The target is a PTS EIIA type-2 domain-containing protein from Furfurilactobacillus.

Target sequence: MIDSQELFFMSLSSSDSSLDAFQTMAQRLSQLQRVSDVDAFTDLIVKREAQGLTMIAPQILMPHAVGSVVLKNTVLVGLFPTLQHWNRGLSVRLIVMLATPNAAAAQNDPQLMTLLTKLADEQVTEKLVAQKTVSQVQLLLQ

Starting antibody Fv, with heavy chain (HC) and light chain (LC) each numbered sequentially: VH: QITLKESGPTLVKPTQTLTLTCTVSGFSLSDFNVHWIRQPPGKALEWLGVIEDSGMFFYNAAFMSRLTITKDNSKNQVVLTMNNMDPVDTATYYCARKVGGVGAFAYWGQGTLVTVSS VL: DIQMTQSPSSLSASVGDRVTITCKASQDIGSFLAWYQQKPGKAPKLLIYDDDKRATGVPDRFSGSGYGTDFTFTISSLQPEDIATYFCQQYVMFPLTFGQGTKLEIK

Predicted starting complex, target first:
């Protein structure tokens, strides 16, 4: 059973770039009191993505960051209204953004591990990107 | 100067556990992740996995049940552990680092051949 | 997993020849493709990344092109030191996957 206090959902607007989406999601994390500094968190996400893409399944990107700017383990799932076509042929419908204060907090969180196990299932990920609303995505991940 | 070097046993018996250490210099493991990749003789490279400071790890599903990657940033070391070795696991094992902002591997260790045989 | 399939599996050419190797991805990988050279007993050497960008120190005779699922690697004028096996690799999605290789021999 996934604790709803760690898993959050939002609808995303169409975006020309990954950075705009990351900034929007970081602002949401700040509104939820999960990160203390939007720009610092966004920078951590961008720095991690610069080391290589985090596509875990077709159309699903899993940007993640660790740092003291993160107040609690958090997963924020964002669904675009349509498939986004970003630079270099990157196609994204769903972002699963992971924020953790430190590695120990992430590794010792069985709810996070349960979510990651679900996301390793191709039948689950195929259904996720087919959903029209974020509420439908939430029902598949609860 | 960026360097990576694999070390560990070169001969392992079937069912034993392989432990390989990648020692790096010229960069910080907090800034760049190190991946493990292997190449069976005469065959394609196989990506094994990576562990990150975030606590996230990504393993090739084909090896996930037998594979553990750990790191110690203060020792500049990334360690591969692979359980239940089989003769089909005979390969040259590499550690490698990506070019920043790109998923391609520009920096490779020299590789170490591990033979799995009775 | 994204399968990377190279063609041909081997080829023989003369010094000065134009050599072309192709790589096909089992699904769209955009421009997230690299080419490597590997000589016997050595680690792979990165030649091309992001489809068409040469890595530092790589001679102009090496080039890449393509997009999506179909990619081409070219050596414009083959040199004796280019004897090697050449691999493509995708890095759009985990697990990272490599082509089976093309063995290039000089006649």
């Amino acid at each position: 059973m996934i604790d709803s206090q760690e898993l959050f959902f939002m609808s995303l607007s169409s975006s020309d770039s990954s950075l705009d989406a990351f900034q929007t999601m970081a602002q949401r994390l700040s509104q939820l009191q999960r990160v203390s500094d939007v720009d610092a968190f966004t920078d951590l996400i961008v720095k991690r993505e610069a080391q290589g893409l985090t596509m875990i399944a077709p159309q699903i990107l899993m940007p993640h960051a660790v740092g003291s700017v993160v107040l609690k383990n958090t997963v924020l799932v964002g669904l675009f209204p349509t498939l986004q076509h970003w630079n270099r042929g990157l196609s994204v419908r769903l972002i699963v953004m992971l924020a953790t204060p430190n590695a120990a907090a992430a590794q010792n969180d069985p709810q996070l591990m349960t979510l990651l196990t679900k996301l390793a299932d191709e039948q689950v990920t195929e259904k996720l990107v087919a959903q029209k609303t974020v509420s439908q995505v939430q029902l598949l991940l609860q | 100067q960026i360097t990576l070097k694999e070390s560990g046993p070169t001969l392992v018996k079937p069912t034993q556990t392989l432990t390989l250490t990648c020692t790096v210099s010229g960069f910080s493991l907090s800034d760049f992740n190190v991946h493990w990749i292997r190449q069976p003789p005469g065959k394609a490279l196989e990506w094994l996995g990576v562990i990150e400071d975030s606590g996230m790890f990504f393993y090739n599903a084909a090896f996930m049940s037998r594979l553990t990657i750990t790191k110690d940033n203060s020792k500049n070391q990334v360690v591969l552990t692979m359980n239940n070795m089989d003769p089909v696991d005979t390969a040259t094992y590499y550690c490698a680092r990506k070019v920043g902002g790109v998923g391609a591997f520009a920096y490779w260790g020299q590789g170490t051949l591990v033979t799995v045989s009775s | 997993d994204i399968q990377m399939t190279q063609s041909p599996s081997s080829l023989s050419a003369s010094v000065g020849d134009r050599v072309t190797i192709t790589c096909k991805a089992s699904q769209d990988i955009g421009s997230f493709l690299a080419w490597y050279q590997q000589k016997p007993g050595k680690a792979p050497k990165l030649l091309i990344y992001d489809d068409d960008k040469r890595a530092t120190g790589v001679p102009d005779r090496f080039s890449g092109s393509g997009y999506g699922t179909d990619f081409t690697f070219t050596i414009s004028s083959l040199q004796p030191e280019d004897i090697a096996t050449y691999f493509c690799q995708q890095y759009v999605m985990f697990p990272l996957t490599f082509g089976q290789g093309t063995k290039l021999e000089i006649k």

Every structure and binding outcome here is a computed prediction, not a measurement.

## Trial 1: Aromatic to polar

Q: HC serine 54 goes to glutamine, HC phenylalanine 58 to asparagine, LC phenylalanine 32 to glutamate and LC methionine 93 to isoleucine. The originals touch, respectively, target Val66; Met62 and His64; Leu53, Arg88 and Leu90; and Met55, Ala57 and Pro58. Will the antibody engage more strongly?

A: No, far less strongly in the prediction, so the starting design remains the parent. No reliable pose emerges, possibly because two packing rings are gone.

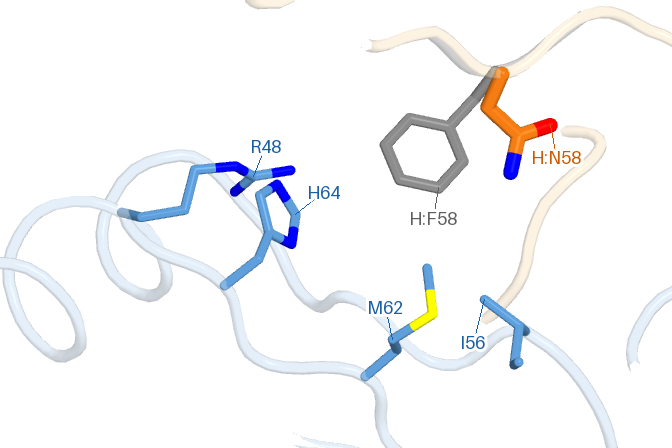
HC phenylalanine 58 (gray) to asparagine (orange), overlaid on the parent's pose, with target Arg48, Ile56, Met62 and His64 in blue. Only one of the repeated predictions is pictured each time, with dashes for its possible hydrogen bonds; the discussion ignores those that don't recur across predictions.

## Trial 2: Reversing a charge

Q: HC Glu52 forms a salt bridge with target Arg48 and a hydrogen bond with His64, while HC Val102 grazes target Ala50 and Gln51. Is binding impaired by changing glutamate 52 to lysine and valine 102 to histidine?

A: Yes, predicted binding is severely impaired, and the parent stays. The pose is uncertain, but lysine would plausibly repel Arg48.

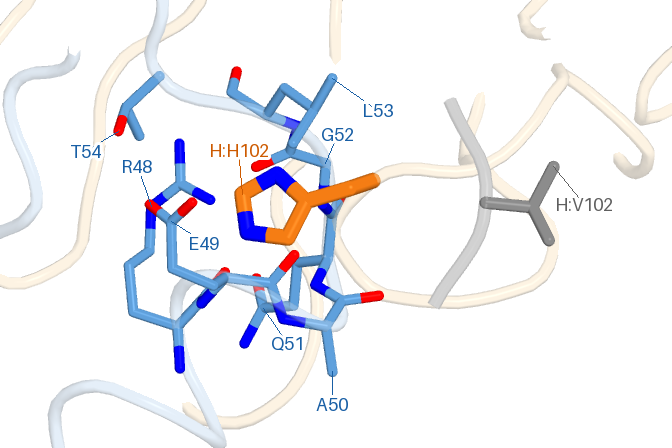
HC valine 102 to histidine, overlaid on the parent's pose beside target Arg48 through Thr54.

## Trial 3: Around target Arg88

Q: Evaluate HC aspartate 53 to proline with LC glycine 30 to serine, aspartate 50 to asparagine and tyrosine 91 to glycine. LC Asp50 pairs with target Arg88, while the others only brush the target. Better, worse or equivalent?

A: A far worse predicted binder, so the parent holds. The pose shifts, neutral LC Asn50 makes no lasting contact, and LC Ser31 and Tyr67 lose some hold on Arg88. Loosening that cluster probably contributes.

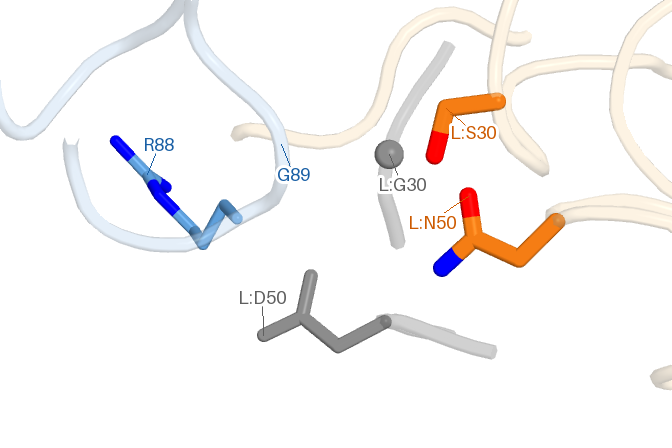
LC glycine 30 to serine and aspartate 50 to asparagine, with target Arg88 and Gly89.

## Trial 4: Both third loops

Q: HC Gly100 skims target Ala50, and LC Met93 rests against target Met55, Ala57 and Pro58. How would glycine 100 to aspartate and methionine 93 to glutamine change engagement?

A: They strengthen predicted engagement, making this the new parent. Gln93 keeps the same partners, and Asp100 has no stable contact. The gain may be indirect: HC Phe57, Phe58 and Met64 now reach target Met113, Ile56 and Ala120, respectively.

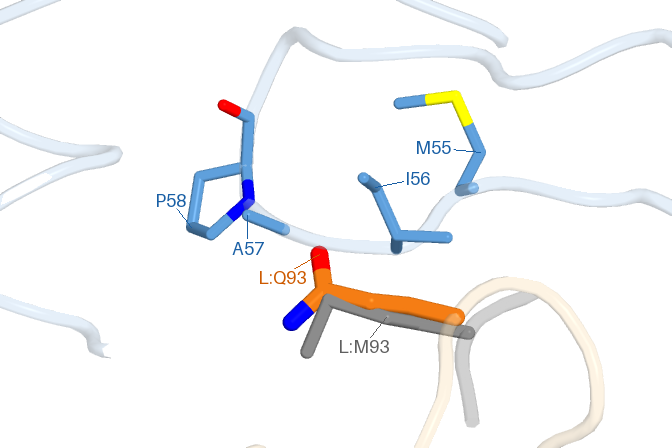
LC methionine 93 to glutamine, with target Met55 through Pro58.

## Trial 5: At a backbone contact

Q: HC Asp53 lightly touches target Val66 and Ala103. LC Phe94 lies against target Ile56 and hydrogen-bonds to Met55, backbone to backbone. With aspartate 53 to asparagine and phenylalanine 94 to arginine, is affinity lost or gained?

A: Neither, by prediction, and the parent stays. Arg94 sits near the like-charged target Arg48 but keeps the backbone bond. That bond needs no particular side chain, which may explain the tolerance.

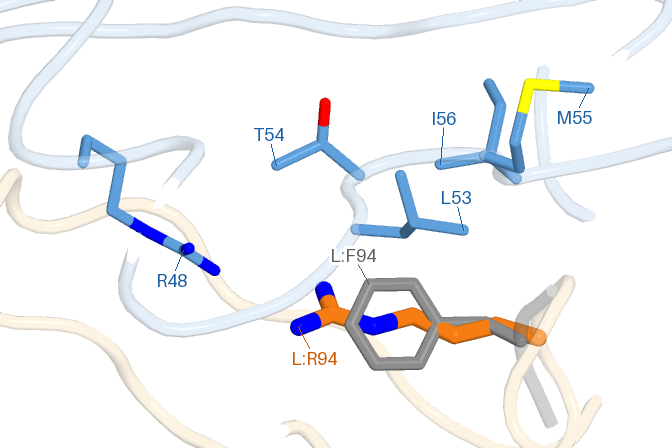
LC phenylalanine 94 to arginine, with target Arg48, Met55 and Ile56.

## Trial 6: Redistributing bulk

Q: HC glycine 55 goes to histidine, methionine 56 to valine and glycine 101 to isoleucine, alongside LC phenylalanine 32 to valine. The glycines hardly touch the target. Met56 contacts target Met62, His64, Leu98 and Leu116, and Phe32 meets target Leu53 and Arg88. Will engagement be stronger?

A: No, it is predicted to be weaker, and the parent remains. HC His55 settles against target Ala103, Ala106 and Gln107, but HC Val56 reaches only His64. LC Val32 keeps its partners while LC Ser31 and Tyr67 lose contacts with Arg88. The shorter valines may fill the interface less well.

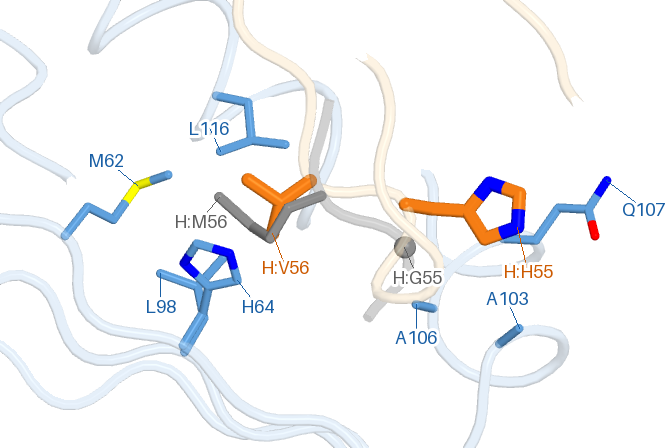
HC methionine 56 to valine and glycine 55 to histidine, with target Met62, His64, Leu98, Ala103, Ala106, Gln107 and Leu116.

## Trial 7: Two LC phenylalanines

Q: LC Phe32 leans on target Leu53 and Arg88, while LC Phe94 contacts target Ile56 and the Met55 backbone. Is binding impaired by phenylalanine 32 to tyrosine and phenylalanine 94 to methionine?

A: Not at all; predicted binding is enhanced, and both substitutions join the parent. Tyr32 preserves the ring packing and Met94 the backbone bond. The pose shifts, costing HC Met56 and Phe58 some packing, but HC Asn33 and Asp53 gain hydrogen bonds to target Gln51, and HC Phe57 meets target Gln107. That trade may explain the gain.

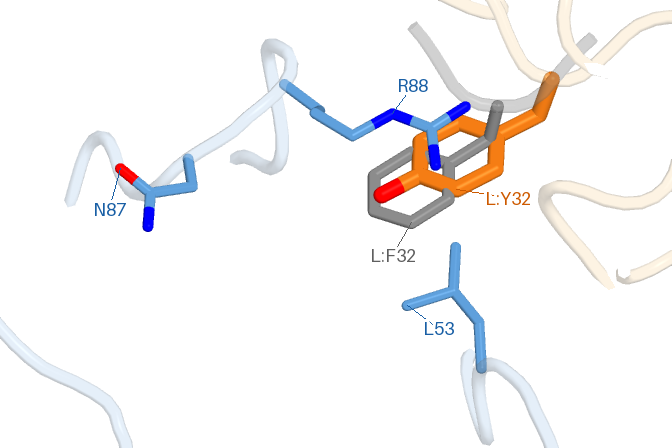
LC phenylalanine 32 to tyrosine, with target Leu53, Asn87 and Arg88.

## Trial 8: Polar side chains across the loops

Q: Evaluate HC asparagine 33 to histidine, serine 54 to threonine and valine 102 to threonine, plus LC glycine 30 to asparagine. Asn33 hydrogen-bonds to target Gln51, Ser54 touches target Val66, and the others lack steady contacts. Better, worse or equivalent?

A: A better predicted binder, and the new parent. LC Asn30 now rests on target Gly89, and HC Thr54 keeps Val66. HC His33 gives up the hydrogen bond, and Thr102 still has no regular partner. Added packing may help, though no substitution can be credited alone.

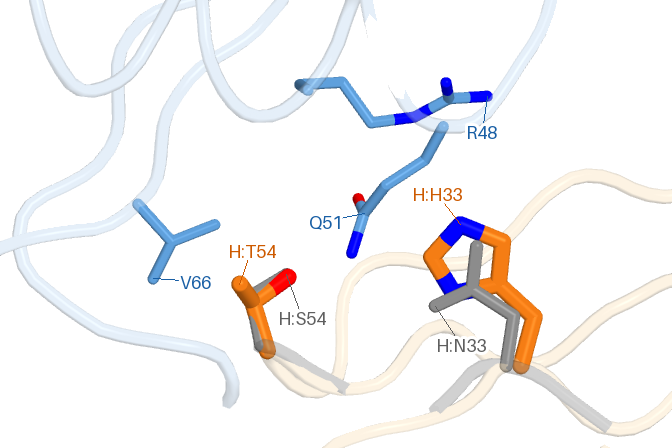
HC serine 54 to threonine and asparagine 33 to histidine, with target Arg48, Gln51 and Val66.

## Trial 9: Two reversions

Q: LC Tyr32 touches target Leu53 and Arg88, and LC Gln93 touches target Met55 and Ala57. Does returning tyrosine 32 to phenylalanine and glutamine 93 to methionine improve on the parent?

A: No, predicted binding is on a par, so the parent stands. Both keep their partners, and Met93 adds target Pro58. Shape seems to matter more than polarity here, unless opposing effects cancel.

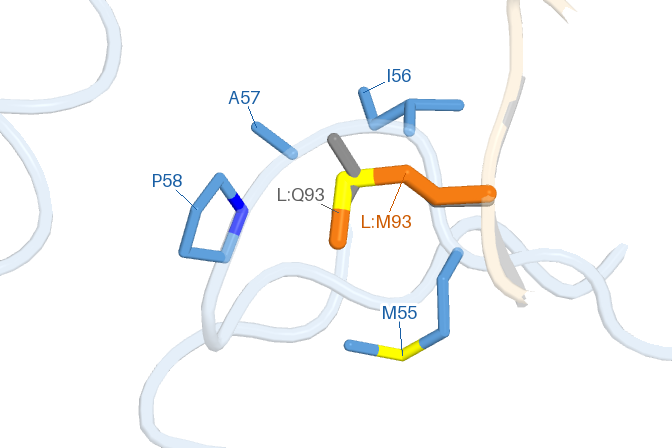
LC glutamine 93 to methionine, with target Met55 through Pro58.

## Trial 10: Two glancing contacts

Q: HC His33 grazes target Arg48 and Gln51, and LC Val92 brushes target Leu53 and Met55. How would histidine 33 to phenylalanine and valine 92 to glycine change engagement?

A: Modelled engagement is essentially unchanged, and neither is kept. Phe33 packs against Arg48 and Gln51, while Gly92 remains marginal. Losses may offset that packing: HC Met56 leaves target His64, and target Arg88 loses its LC Ser31 hydrogen bond and LC Asp50 salt bridge.

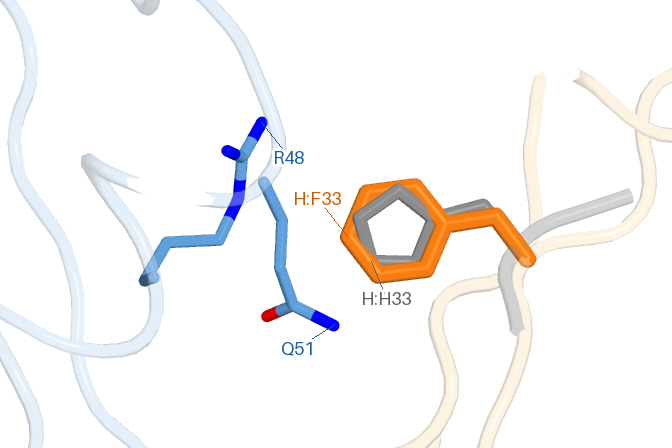
HC histidine 33 to phenylalanine, with target Arg48 and Gln51.

## Trial 11: Toward positive charge

Q: HC Glu52 holds target Arg48 and His64, and LC Gln93 lies against target Met55 and Ala57. Does the variant with glutamate 52 to threonine and glutamine 93 to arginine lose or gain affinity?

A: It loses a great deal of predicted affinity, and the parent stays. With no dependable pose, the cause is uncertain. Threonine cannot form the salt bridge, and arginine may suit the nonpolar Met55 patch poorly.

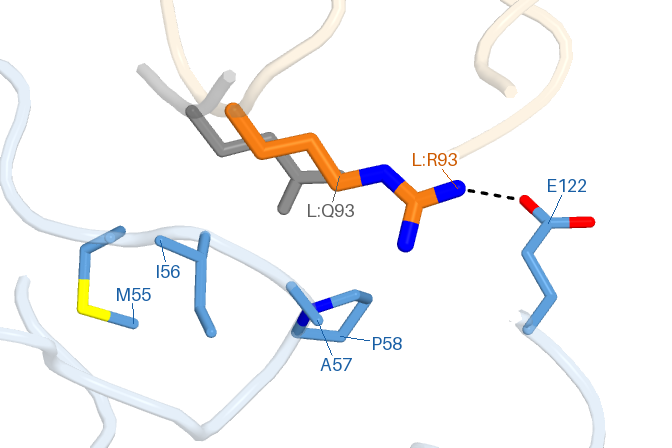
LC glutamine 93 to arginine, with target Met55 through Pro58 and Glu122.

## Trial 12: Relocating rings

Q: HC glycine 55 goes to methionine and phenylalanine 58 to isoleucine, with LC tyrosine 32 to leucine and glutamine 93 to tyrosine. Gly55 skims target Ala103. The others contact, respectively, target Met62, His64 and Leu98; Leu53 and Arg88; and Met55 and Ala57. Will the antibody engage more strongly?

A: No, computed engagement is far weaker, so the parent remains. The antibody cannot be placed with confidence. Hydrophobicity alone may not replace the flat rings at HC 58 and LC 32, or the added bulk elsewhere may interfere.

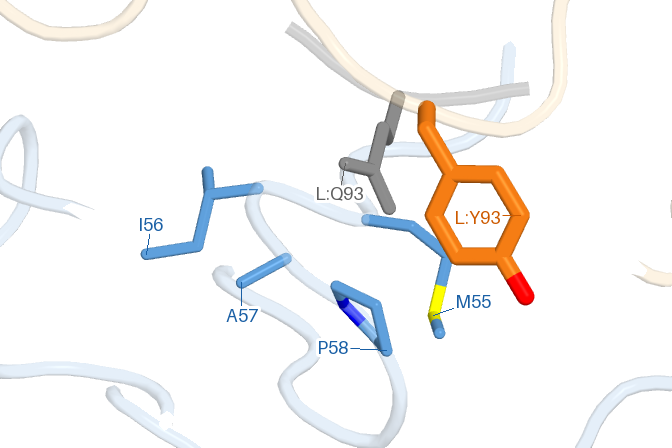
LC glutamine 93 to tyrosine, with target Met55 through Pro58.

## Trial 13: Exchanging acids and aromatics

Q: Consider HC aspartate 53 to leucine and phenylalanine 58 to serine, plus LC tyrosine 32 to glutamate and aspartate 50 to tyrosine. Asp53 hydrogen-bonds to target Gln51, Phe58 covers target Met62, His64 and Leu98, and both LC residues engage target Arg88. Is binding impaired?

A: Yes, predicted binding is badly impaired, and the parent holds. No trustworthy pose forms, probably because ring packing and polar partners disappear together.

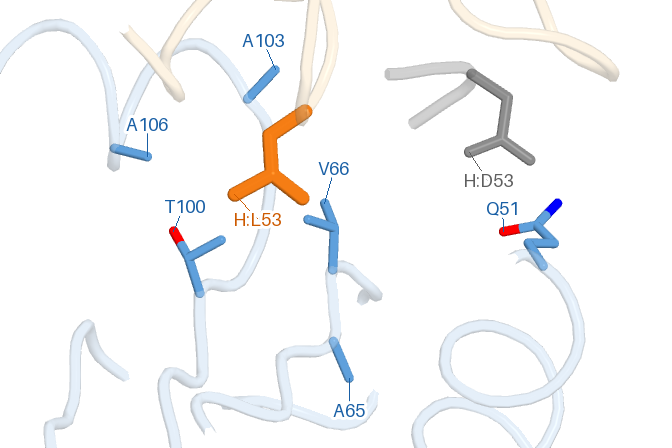
HC aspartate 53 to leucine, overlaid on the parent's pose near target Gln51, Val66 and Ala103.

## Trial 14: Small hydroxyl side chains

Q: LC Asn30 rests on target Gly89, and LC Ser31 hydrogen-bonds to target Arg88. Do asparagine 30 to serine and serine 31 to threonine improve on the parent?

A: No, predicted binding is comparable, and the parent is retained. Ser30 trades its packing for a hydrogen bond to the Arg88 backbone, and Thr31 still bonds to Arg88, apparently an even exchange.

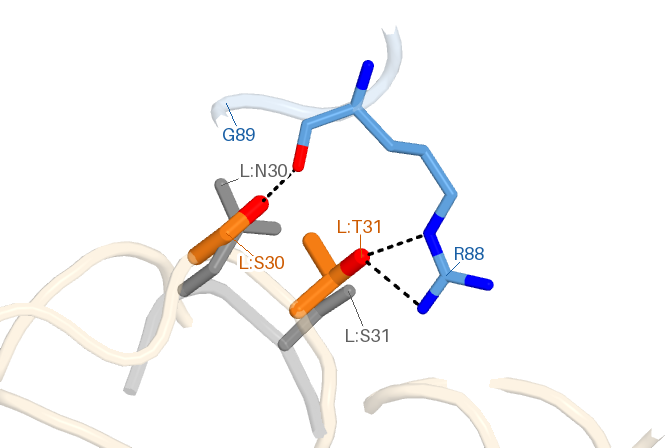
LC asparagine 30 to serine and serine 31 to threonine, with target Arg88 and Gly89.

## What this target wants

The best design comes from trial 8 and is predicted to bind far better than the start, with a confidently modelled interface. It carries HC His33, Thr54, Asp100 and Thr102, and LC Asn30, Tyr32, Gln93 and Met94.

Final sequence: VH: QITLKESGPTLVKPTQTLTLTCTVSGFSLSDFHVHWIRQPPGKALEWLGVIEDTGMFFYNAAFMSRLTITKDNSKNQVVLTMNNMDPVDTATYYCARKVDGTGAFAYWGQGTLVTVSS VL: DIQMTQSPSSLSASVGDRVTITCKASQDINSYLAWYQQKPGKAPKLLIYDDDKRATGVPDRFSGSGYGTDFTFTISSLQPEDIATYFCQQYVQMPLTFGQGTKLEIK

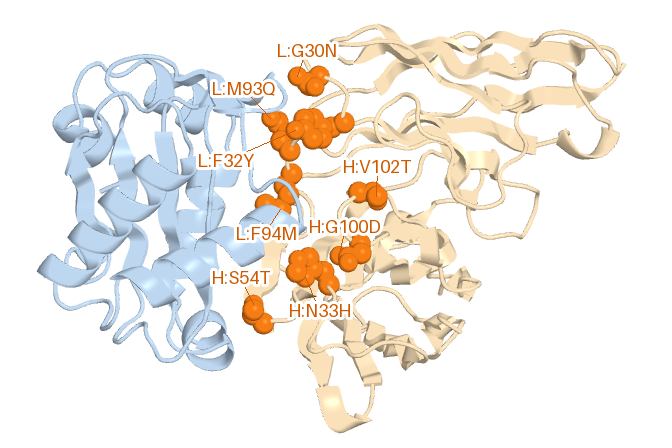
The final complex, with the target pale blue, the antibody pale orange and side chains that differ from the start as orange spheres.

The predictions favor an acid and an aromatic ring at each of two sites. HC Glu52 pairs with target Arg48, while HC Phe58 covers target Met62, His64 and Leu98. LC Asp50 pairs with target Arg88, while tyrosine or phenylalanine at LC 32 lies against that arginine and Leu53. The Arg88 salt bridge may be negotiable, since trial 10 loses it at no net cost.

Around these sites, the models favor large hydrophobic side chains at HC 56 and 57, a hydrogen-bonding partner for target Gln51 such as HC Asp53, and small polar residues at LC 30 and 31. Unbranched glutamine or methionine suits LC 93, while LC 94 bonds through its backbone and accepts varied side chains.

The predictions argue against replacing HC Glu52 or LC Asp50, removing either ring, shortening HC Met56, or putting isoleucine, arginine or tyrosine at LC 93. Each of those substitutions comes bundled with others, so its individual cost remains an inference.